The target is a TNase-like domain-containing protein from Alphaproteobacteria.

Target sequence: MIRTMAGATIAALAVAGLATTAAARRYQPPSSPLPIAATTGVPTSIHDGDTFRFGKLRVRVWGIDAPELETQFGPAARAQLVQLVADRRVTCRDTGKRNHDRIVAQCWNWQGIDLAAAMTRTGWAVNWSTFSHGRYLADQQAAQRERRGVFAYGVQPWR

Starting nanobody, numbered sequentially along its chain: QVQLVESGGGLVQAGGSLRLSCAASGRTSSINPMGWFRQAPGKERESVAAIFTVGGYTHYADSVKGRFTISRDNSKNTVYLQMNSLKPEDTAVYYCAAQVLVLRGGFDVKHYWGQGTQVTVSS

Predicted starting complex, target first:
């Protein structure tokens, strides 16, 4: 998997002031013209709220955990990710970590929105601090306070 | 902005039926999900049913499964709650709600609520 990523599949390369608000998380273009381990493409399938594919390449969204597809809220979480991606290009930065046969990557949609942040802020995923080092905790806390996504239904964070 | 207008509440005998409607207007393309909550006197607001834009997935509270059906008219941005086999315990103010992902200038998540419609089920 990792040995083929730099050269294998995604040809689209490059295969997002006074910013004081976390709610205004716009994509910042990389300062480097060719980020290593970056992959850009249109996802060919979305499996659940934290896993999708670029063809044969399975991607696990870094730092969050979404309900599994077979569970009560799995289909809702998947639908939110489908909406965020909107059949458009997604850019992923490979973290170098692997989860089973998936690369673990930080990903942004075509508008530069961090997928993990949005999935967490909508309440359809939870922050997984062991891996994220708290990066999405504020998004989760906002979803909890506003009773968004799973939190509208009395679910407690499971990570 | 999104505005939600509920209708269809009223007084009904136990065992009867009512159909609630919620029309959404404004910037409705990013609504996901849309649904119904209720609040009985002295109780916290609770979820009743929700419908999702993609895949048509629905969710129901255990207390209403098999009796209530949520549906959507895609052409009118209107969601319906068909309530059958009503019980006195279903007496509450019913609120339409929508969760909206706002992508202008970054992203944010907003909730919109209707003003509520009273449903009273007499024995």
């Amino acid at each position: 998997m990792i040995r083929t990523m730099a050269g294998a599949t995604i040809a689209a390369l490059a295969v997002a002031g006074l910013a004081t608000t976390a709610a205004a998380r716009r994509y910042q273009p990389p300062s480097s013209p060719l980020p290593i381990a970056a992959t850009t493409g249109v996802p060919t399938s979305i499996h659940d709220g934290d896993t999708f594919r670029f063809g044969k390449l399975r991607v696990r969204v870094w730092g969050i955990d979404a309900p599994e597809l077979e569970t009560q809220f799995g289909p809702a979480a998947r639908a939110q990710l489908v909406q965020l991606v909107a059949d458009r290009r997604v850019t992923c930065r490979d973290t170098g970590k692997r989860n089973h046969d998936r690369i673990v990557a930080q990903c942004w949609n075509w508008q530069g929105i961090d997928l993990a942040a949005a999935m967490t802020r909508t309440g359809w995923a939870v922050n997984w601090s062991t891996f994220s080092h708290g990066r999405y905790l504020a998004d989760q806390q906002a979803a909890q306070r506003e009773r968004r996504g799973v939190f509208a239904y009395g679910v407690q964070p499971w990570r | 902005q999104v505005q939600l207008v509920e209708s269809g509440g009223g007084l009904v005998q136990a065992g009867g039926s009512l159909r609630l409607s919620c029309a959404a207007s404004g910037r409705t393309s990013s609504i996901n999900p849309m649904g119904w909550f209720r609040q009985a006197p002295g109780k916290e607001r609770e979820s009743v049913a929700a419908i999702f834009t993609v895949g048509g997935y629905t969710h129901y509270a255990d207390s209403v499964k098999g009796r209530f059906t949520i549906s959507r008219d895609n052409s009118k941005n209107t969601v319906y709650l068909q309530m059958n086999s009503l019980k006195p315990e279903d007496t509450a103010v019913y609120y339409c709600a929508a969760q909206v992902l706002v992508l202008r200038g970054g992203f944010d998540v907003k909730h919109y609520w209707g003003q509520g419609t009273q449903v009273t089920v007499s024995s």

All structures and effects on binding described here are computed estimates, and none has been tested by experiment.

The first step, V109D in the binder's CDR3, comes out behind in the prediction. The valine lies against target R121, T122 and R148, and its backbone hydrogen-bonds to R148. With aspartate, the complex cannot be modeled reliably. Although the neighbors include arginines, the site may value nonpolar packing above an opposite charge.

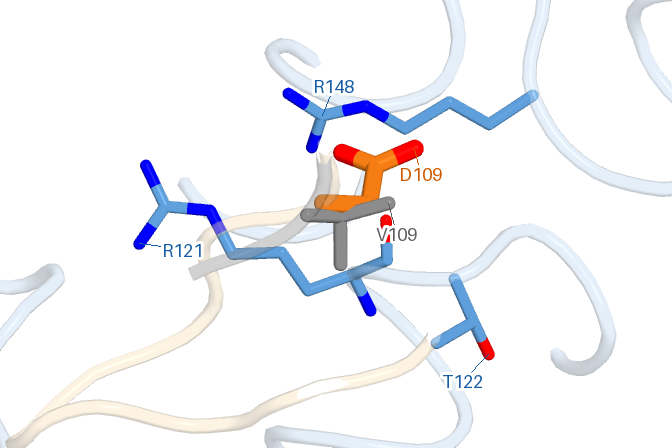
V109D is laid onto the earlier pose beside target R121, T122 and R148, with the old side chain gray, the new one orange and target residues blue. These views use one predicted model apiece and draw its polar contacts as dashes; the description keeps to bonds found in a majority of the models.

S30H+V109D is disfavored by the calculation. Binder S30, in CDR1, only grazes target Q83, and the variant again has no dependable placement. Histidine does not rescue the aspartate, and its own effect is unclear.

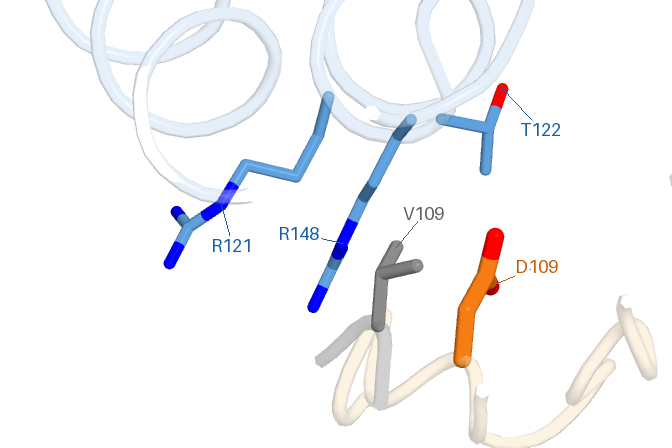
V109D is shown with target R121, T122 and R148.

G106P+D108S is predicted to weaken binding. Both CDR3 residues are peripheral, the glycine brushing target R26 and I113 and the aspartate brushing R148. Such faint contacts do not explain why the binding mode becomes uncertain, though proline could restrict the loop's shape.

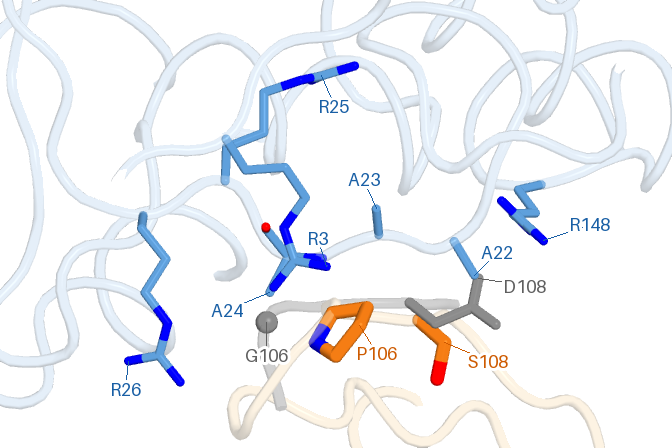
G106P+D108S is shown with target R3, A22 through R26, and R148.

G55T+L103K is expected to enhance affinity greatly. In CDR2, threonine settles against target helix residues A79 and V82, where glycine has no stable contact. In CDR3, lysine replaces leucine's packing on target Q111 with a hydrogen bond to its backbone, and rests on I113. Lysine suits such a loop, offering a hydrocarbon stem and a donor at the tip.

The binder also shifts: its N32, S47 and F52 gain contacts, while P33, V54 and Q99 lose some. Neither mutation can take sole credit, and both enter the parent sequence.

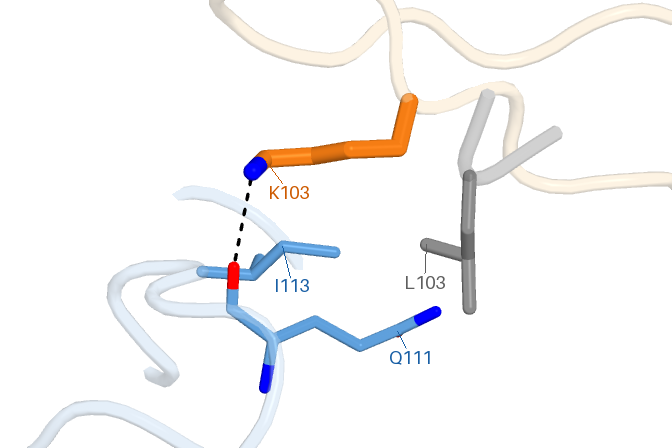
L103K is shown with target Q111 and I113.

With T55K, the design falls far behind in the prediction. Lysine still reaches target V82 but leaves A79. A long, charged side chain appears to fit this small nonpolar patch less well than compact threonine.

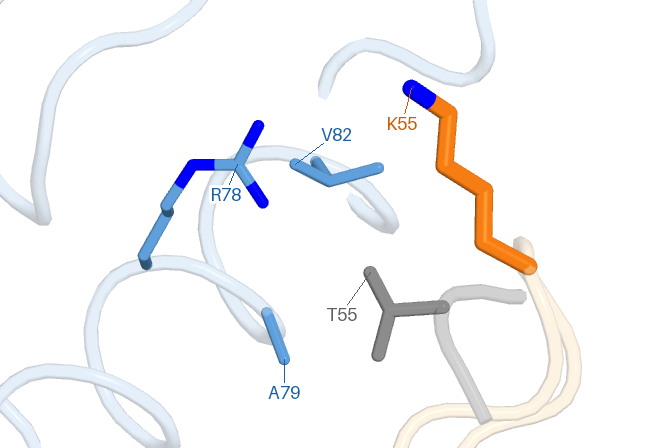
T55K is shown with target R78, A79 and V82.

N32Q+H59S is expected to reduce affinity. In CDR1, glutamine keeps asparagine's packing and hydrogen bonding to target Q83, now bonding to its backbone. In CDR2, serine gives up histidine's packing on target Q72, F73 and Y153 for a hydrogen bond to the T9 backbone. The binder moves, its L101 meeting target L84 and its S47 parting from Y153. Uncovering the aromatic patch is a plausible cost, although the mutations are not tested separately.

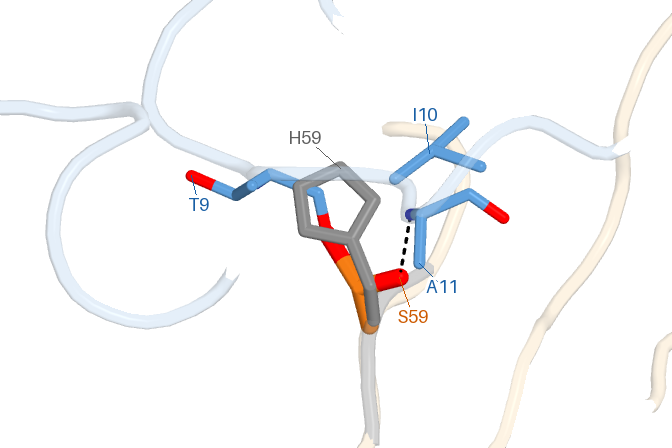
H59S is shown near target T9, I10 and A11, with the old binder laid onto the new pose.

The calculation strongly disfavors K103R+V109T. The pair alters the CDR3 contacts with target Q111 and I113 and with R121, T122 and R148, and no reliable arrangement emerges. Threonine resembles valine in shape but adds polarity, echoing the aspartate result, though the bulkier arginine tip could also be responsible.

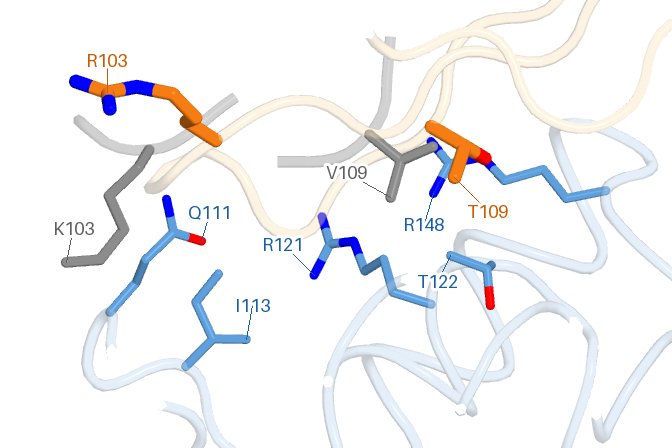
K103R+V109T is shown with target Q111, I113, R121, T122 and R148.

T55S+H59M leaves predicted binding about unchanged. Serine, lacking threonine's methyl group, only skims target A79 and V82. Methionine keeps histidine's contacts with target F73 and Y153 and trades Q72 for A76 and W124, as a flexible nonpolar chain among aromatics might. In the shifted complex, binder V54 gains a backbone hydrogen bond to target Q83, while binder Q99 loses its bond to Q80. Gains and losses may cancel, and the parent sequence stays.

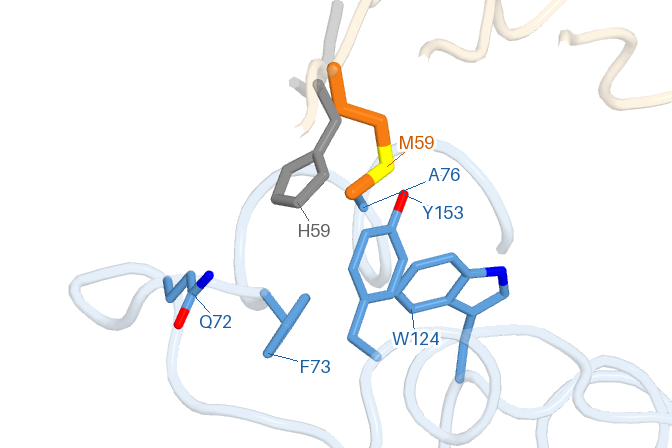
H59M is shown with target Q72, F73, A76, W124 and Y153.

V54Y is predicted to strengthen binding. The CDR2 valine touches only target Q83, whereas tyrosine spans V82, Q83 and A86 and hydrogen-bonds to D87 and the A86 backbone. Its greater reach probably lets it cover the place where the helix runs into a loop. Y54 joins the parent sequence.

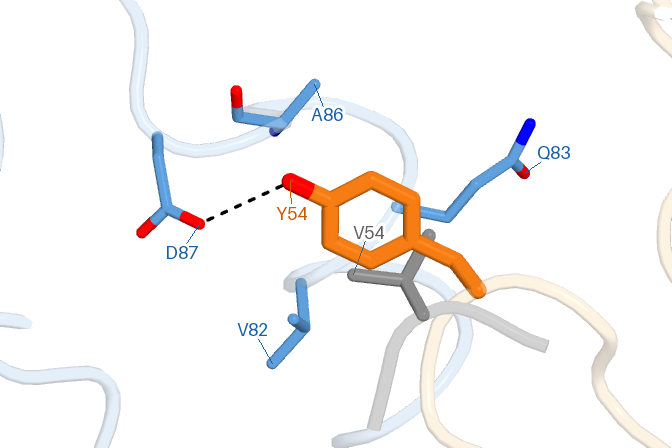
V54Y is shown with target V82, Q83, A86 and D87.

F52L+T55I comes out far behind in the prediction. In the parent sequence, these CDR2 residues together cover target A76, A79, Q80, V82 and W124, but the variant has no trustworthy docking position. Both replacements are nonpolar, so shape may be the issue: leucine lacks the flat ring, and isoleucine is larger than threonine.

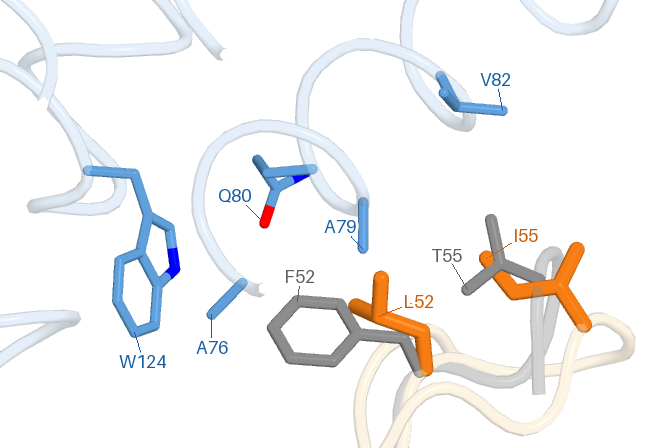
F52L+T55I is laid onto the earlier pose beside target A76, A79, Q80, V82 and W124.

F107E+V109S is expected to reduce affinity sharply. Binder F107 lies on target I113, A117, A118 and R121, next to the site held by binder V109. The model cannot place the variant with confidence. Making both CDR3 residues polar probably removes a shared hydrophobic surface, which a possible charge pair with target R121 would not replace.

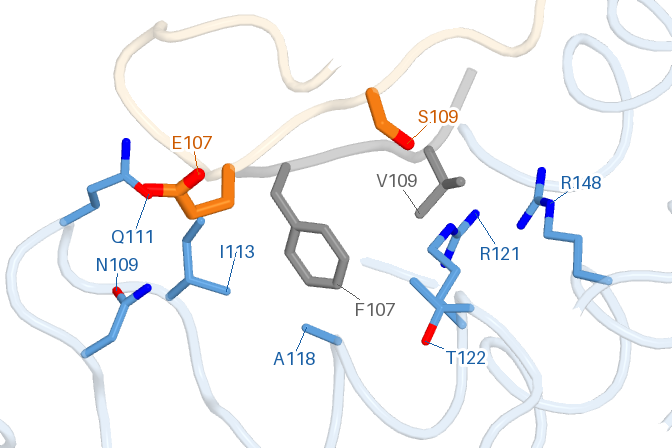
F107E+V109S is laid onto the earlier pose beside target N109, Q111, I113, A118, R121, T122 and R148.

D108E+H111R is favored by the calculation. In CDR3, the aspartate's salt bridge to target R121 fades to a glancing contact with glutamate. Arginine exchanges histidine's packing on target R148 for a hydrogen bond to the R147 backbone, which its long reach suits. The binder shifts, losing contacts from its F37 to target A152 and from its Q99 to Q80. The new bond may help, but the contacts do not fully explain the gain. Both mutations are carried forward.

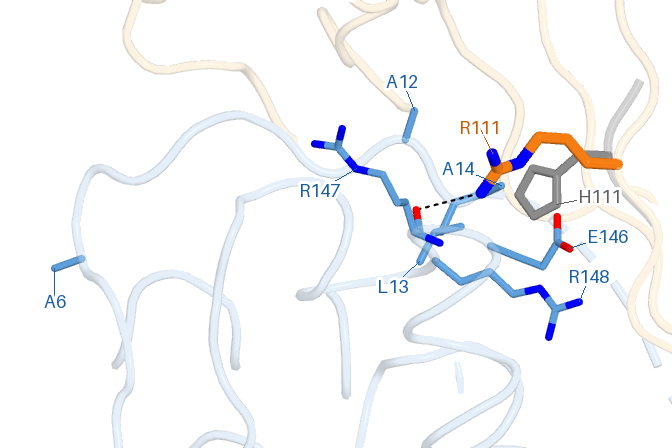
H111R is shown with target E146, R147 and R148, along with A6 and A12 through A14.

For I31V+F52S, the prediction is much weaker binding. Binder I31, in CDR1, hardly meets target Q83, while F52 presses on A76, A79 and W124. The variant's placement is uncertain. Losing the ring seems the likelier cause, since serine can cover little of that surface.

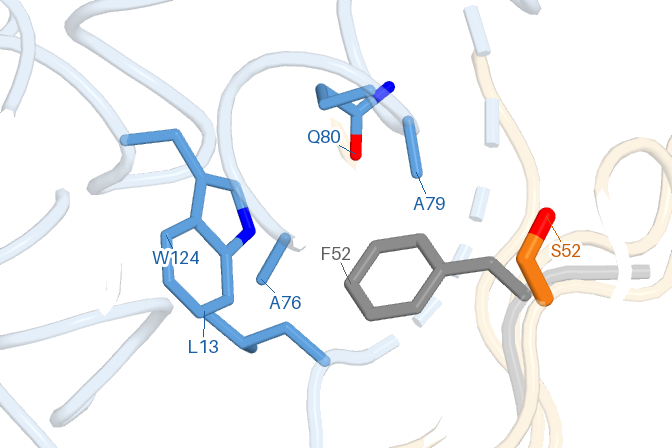
F52S is laid onto the earlier pose beside target L13, A76, A79, Q80 and W124.

Q99Y is strongly disfavored by the calculation. The CDR3 glutamine lightly touches target Q80, T122 and R148, and tyrosine keeps only the faint R148 contact. Binder R111 gains a salt bridge to target E146 but loses its bond to the R147 backbone, and the backbone of binder F107 loses its bond to target R121. The bulky ring may disturb the loop while adding little itself.

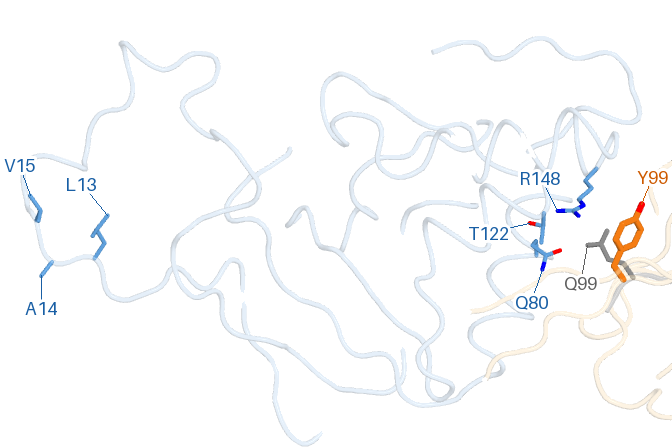
Q99Y is shown with target Q80, T122, R148 and L13 through V15.

Y54M+Q99E comes out ahead in the prediction. Methionine gives up tyrosine's hydrogen bonds but packs along target V82, Q83, A86 and D87, and its backbone bonds to Q83. Glutamate, close to glutamine in size, turns a faint contact with target R148 into a salt bridge. Binder N32 also gains a hydrogen bond to target Q80, and framework residues F37 and S47 pack on target A152. The charge pair is a plausible contributor, though it is not isolated. Both mutations enter the parent sequence.

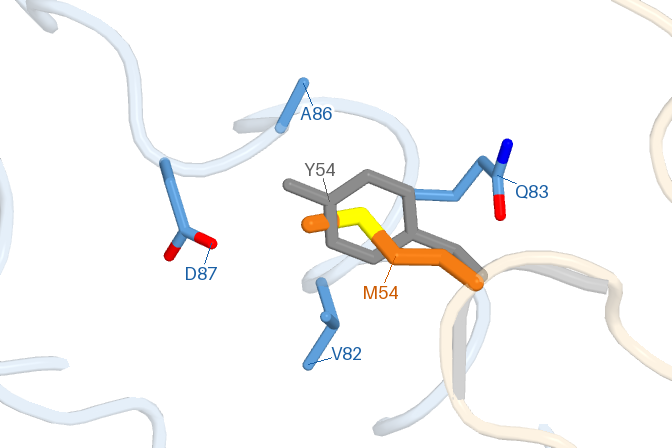
Y54M is shown with target V82, Q83, A86 and D87.

I31N+F52H is predicted to weaken binding greatly. Position 31 goes from grazing target Q83 to bonding with it through the backbone. Histidine retains phenylalanine's partners, adds target Q83 and hydrogen-bonds to Q80, and binder H59 gains contacts too. However, binder N32 loses its hold on target Q80 and Q83, and binder F37 leaves A152. Burying a more polar ring may cost more than the new bonds return, though the contacts alone do not settle this.

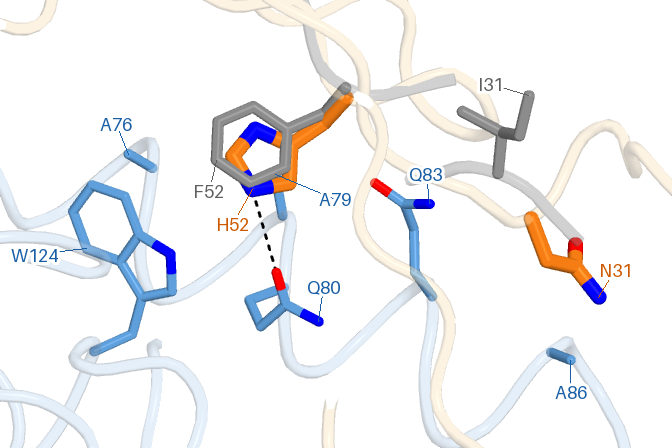
I31N+F52H is shown with target A76, A79, Q80, Q83, A86 and W124.

The best design overall carries V54M+G55T+Q99E+L103K+D108E+H111R. It comes out far ahead of the starting nanobody in the prediction, with a confidently modeled interface.

Final sequence: QVQLVESGGGLVQAGGSLRLSCAASGRTSSINPMGWFRQAPGKERESVAAIFTMTGYTHYADSVKGRFTISRDNSKNTVYLQMNSLKPEDTAVYYCAAEVLVKRGGFEVKRYWGQGTQVTVSS

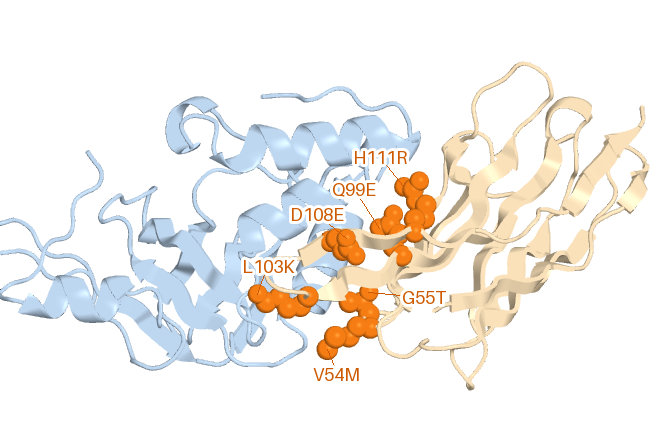
The final complex is shown with the target pale blue, the binder pale orange and the side chains that differ from the start as orange spheres.

Against this target, the predictions favor nonpolar anchors with polar contacts around them. Binder F52 covers target A76, A79, Q80 and W124, while binder F107 and V109 cover the surface from target I113 to T122 and R148. Along the target's V82 to D87 stretch, the calculation prefers compact threonine at binder position 55 and a larger residue, methionine or tyrosine, at 54. Position 59 appears to need enough bulk, histidine or methionine, to cover target F73 and Y153, beside the framework contacts with A152 and Y153.

Charged side chains appear in the favored designs where they have suitable partners: binder E99 pairs with target R148, K103 lays its stem on target I113, and R111 bonds to the backbone of target E146 and R147. The predictions argue against lysine at binder position 55, tyrosine at 99, replacing F52, and polar residues at 107 or 109, although the evidence for F52 and F107 comes only from paired mutations.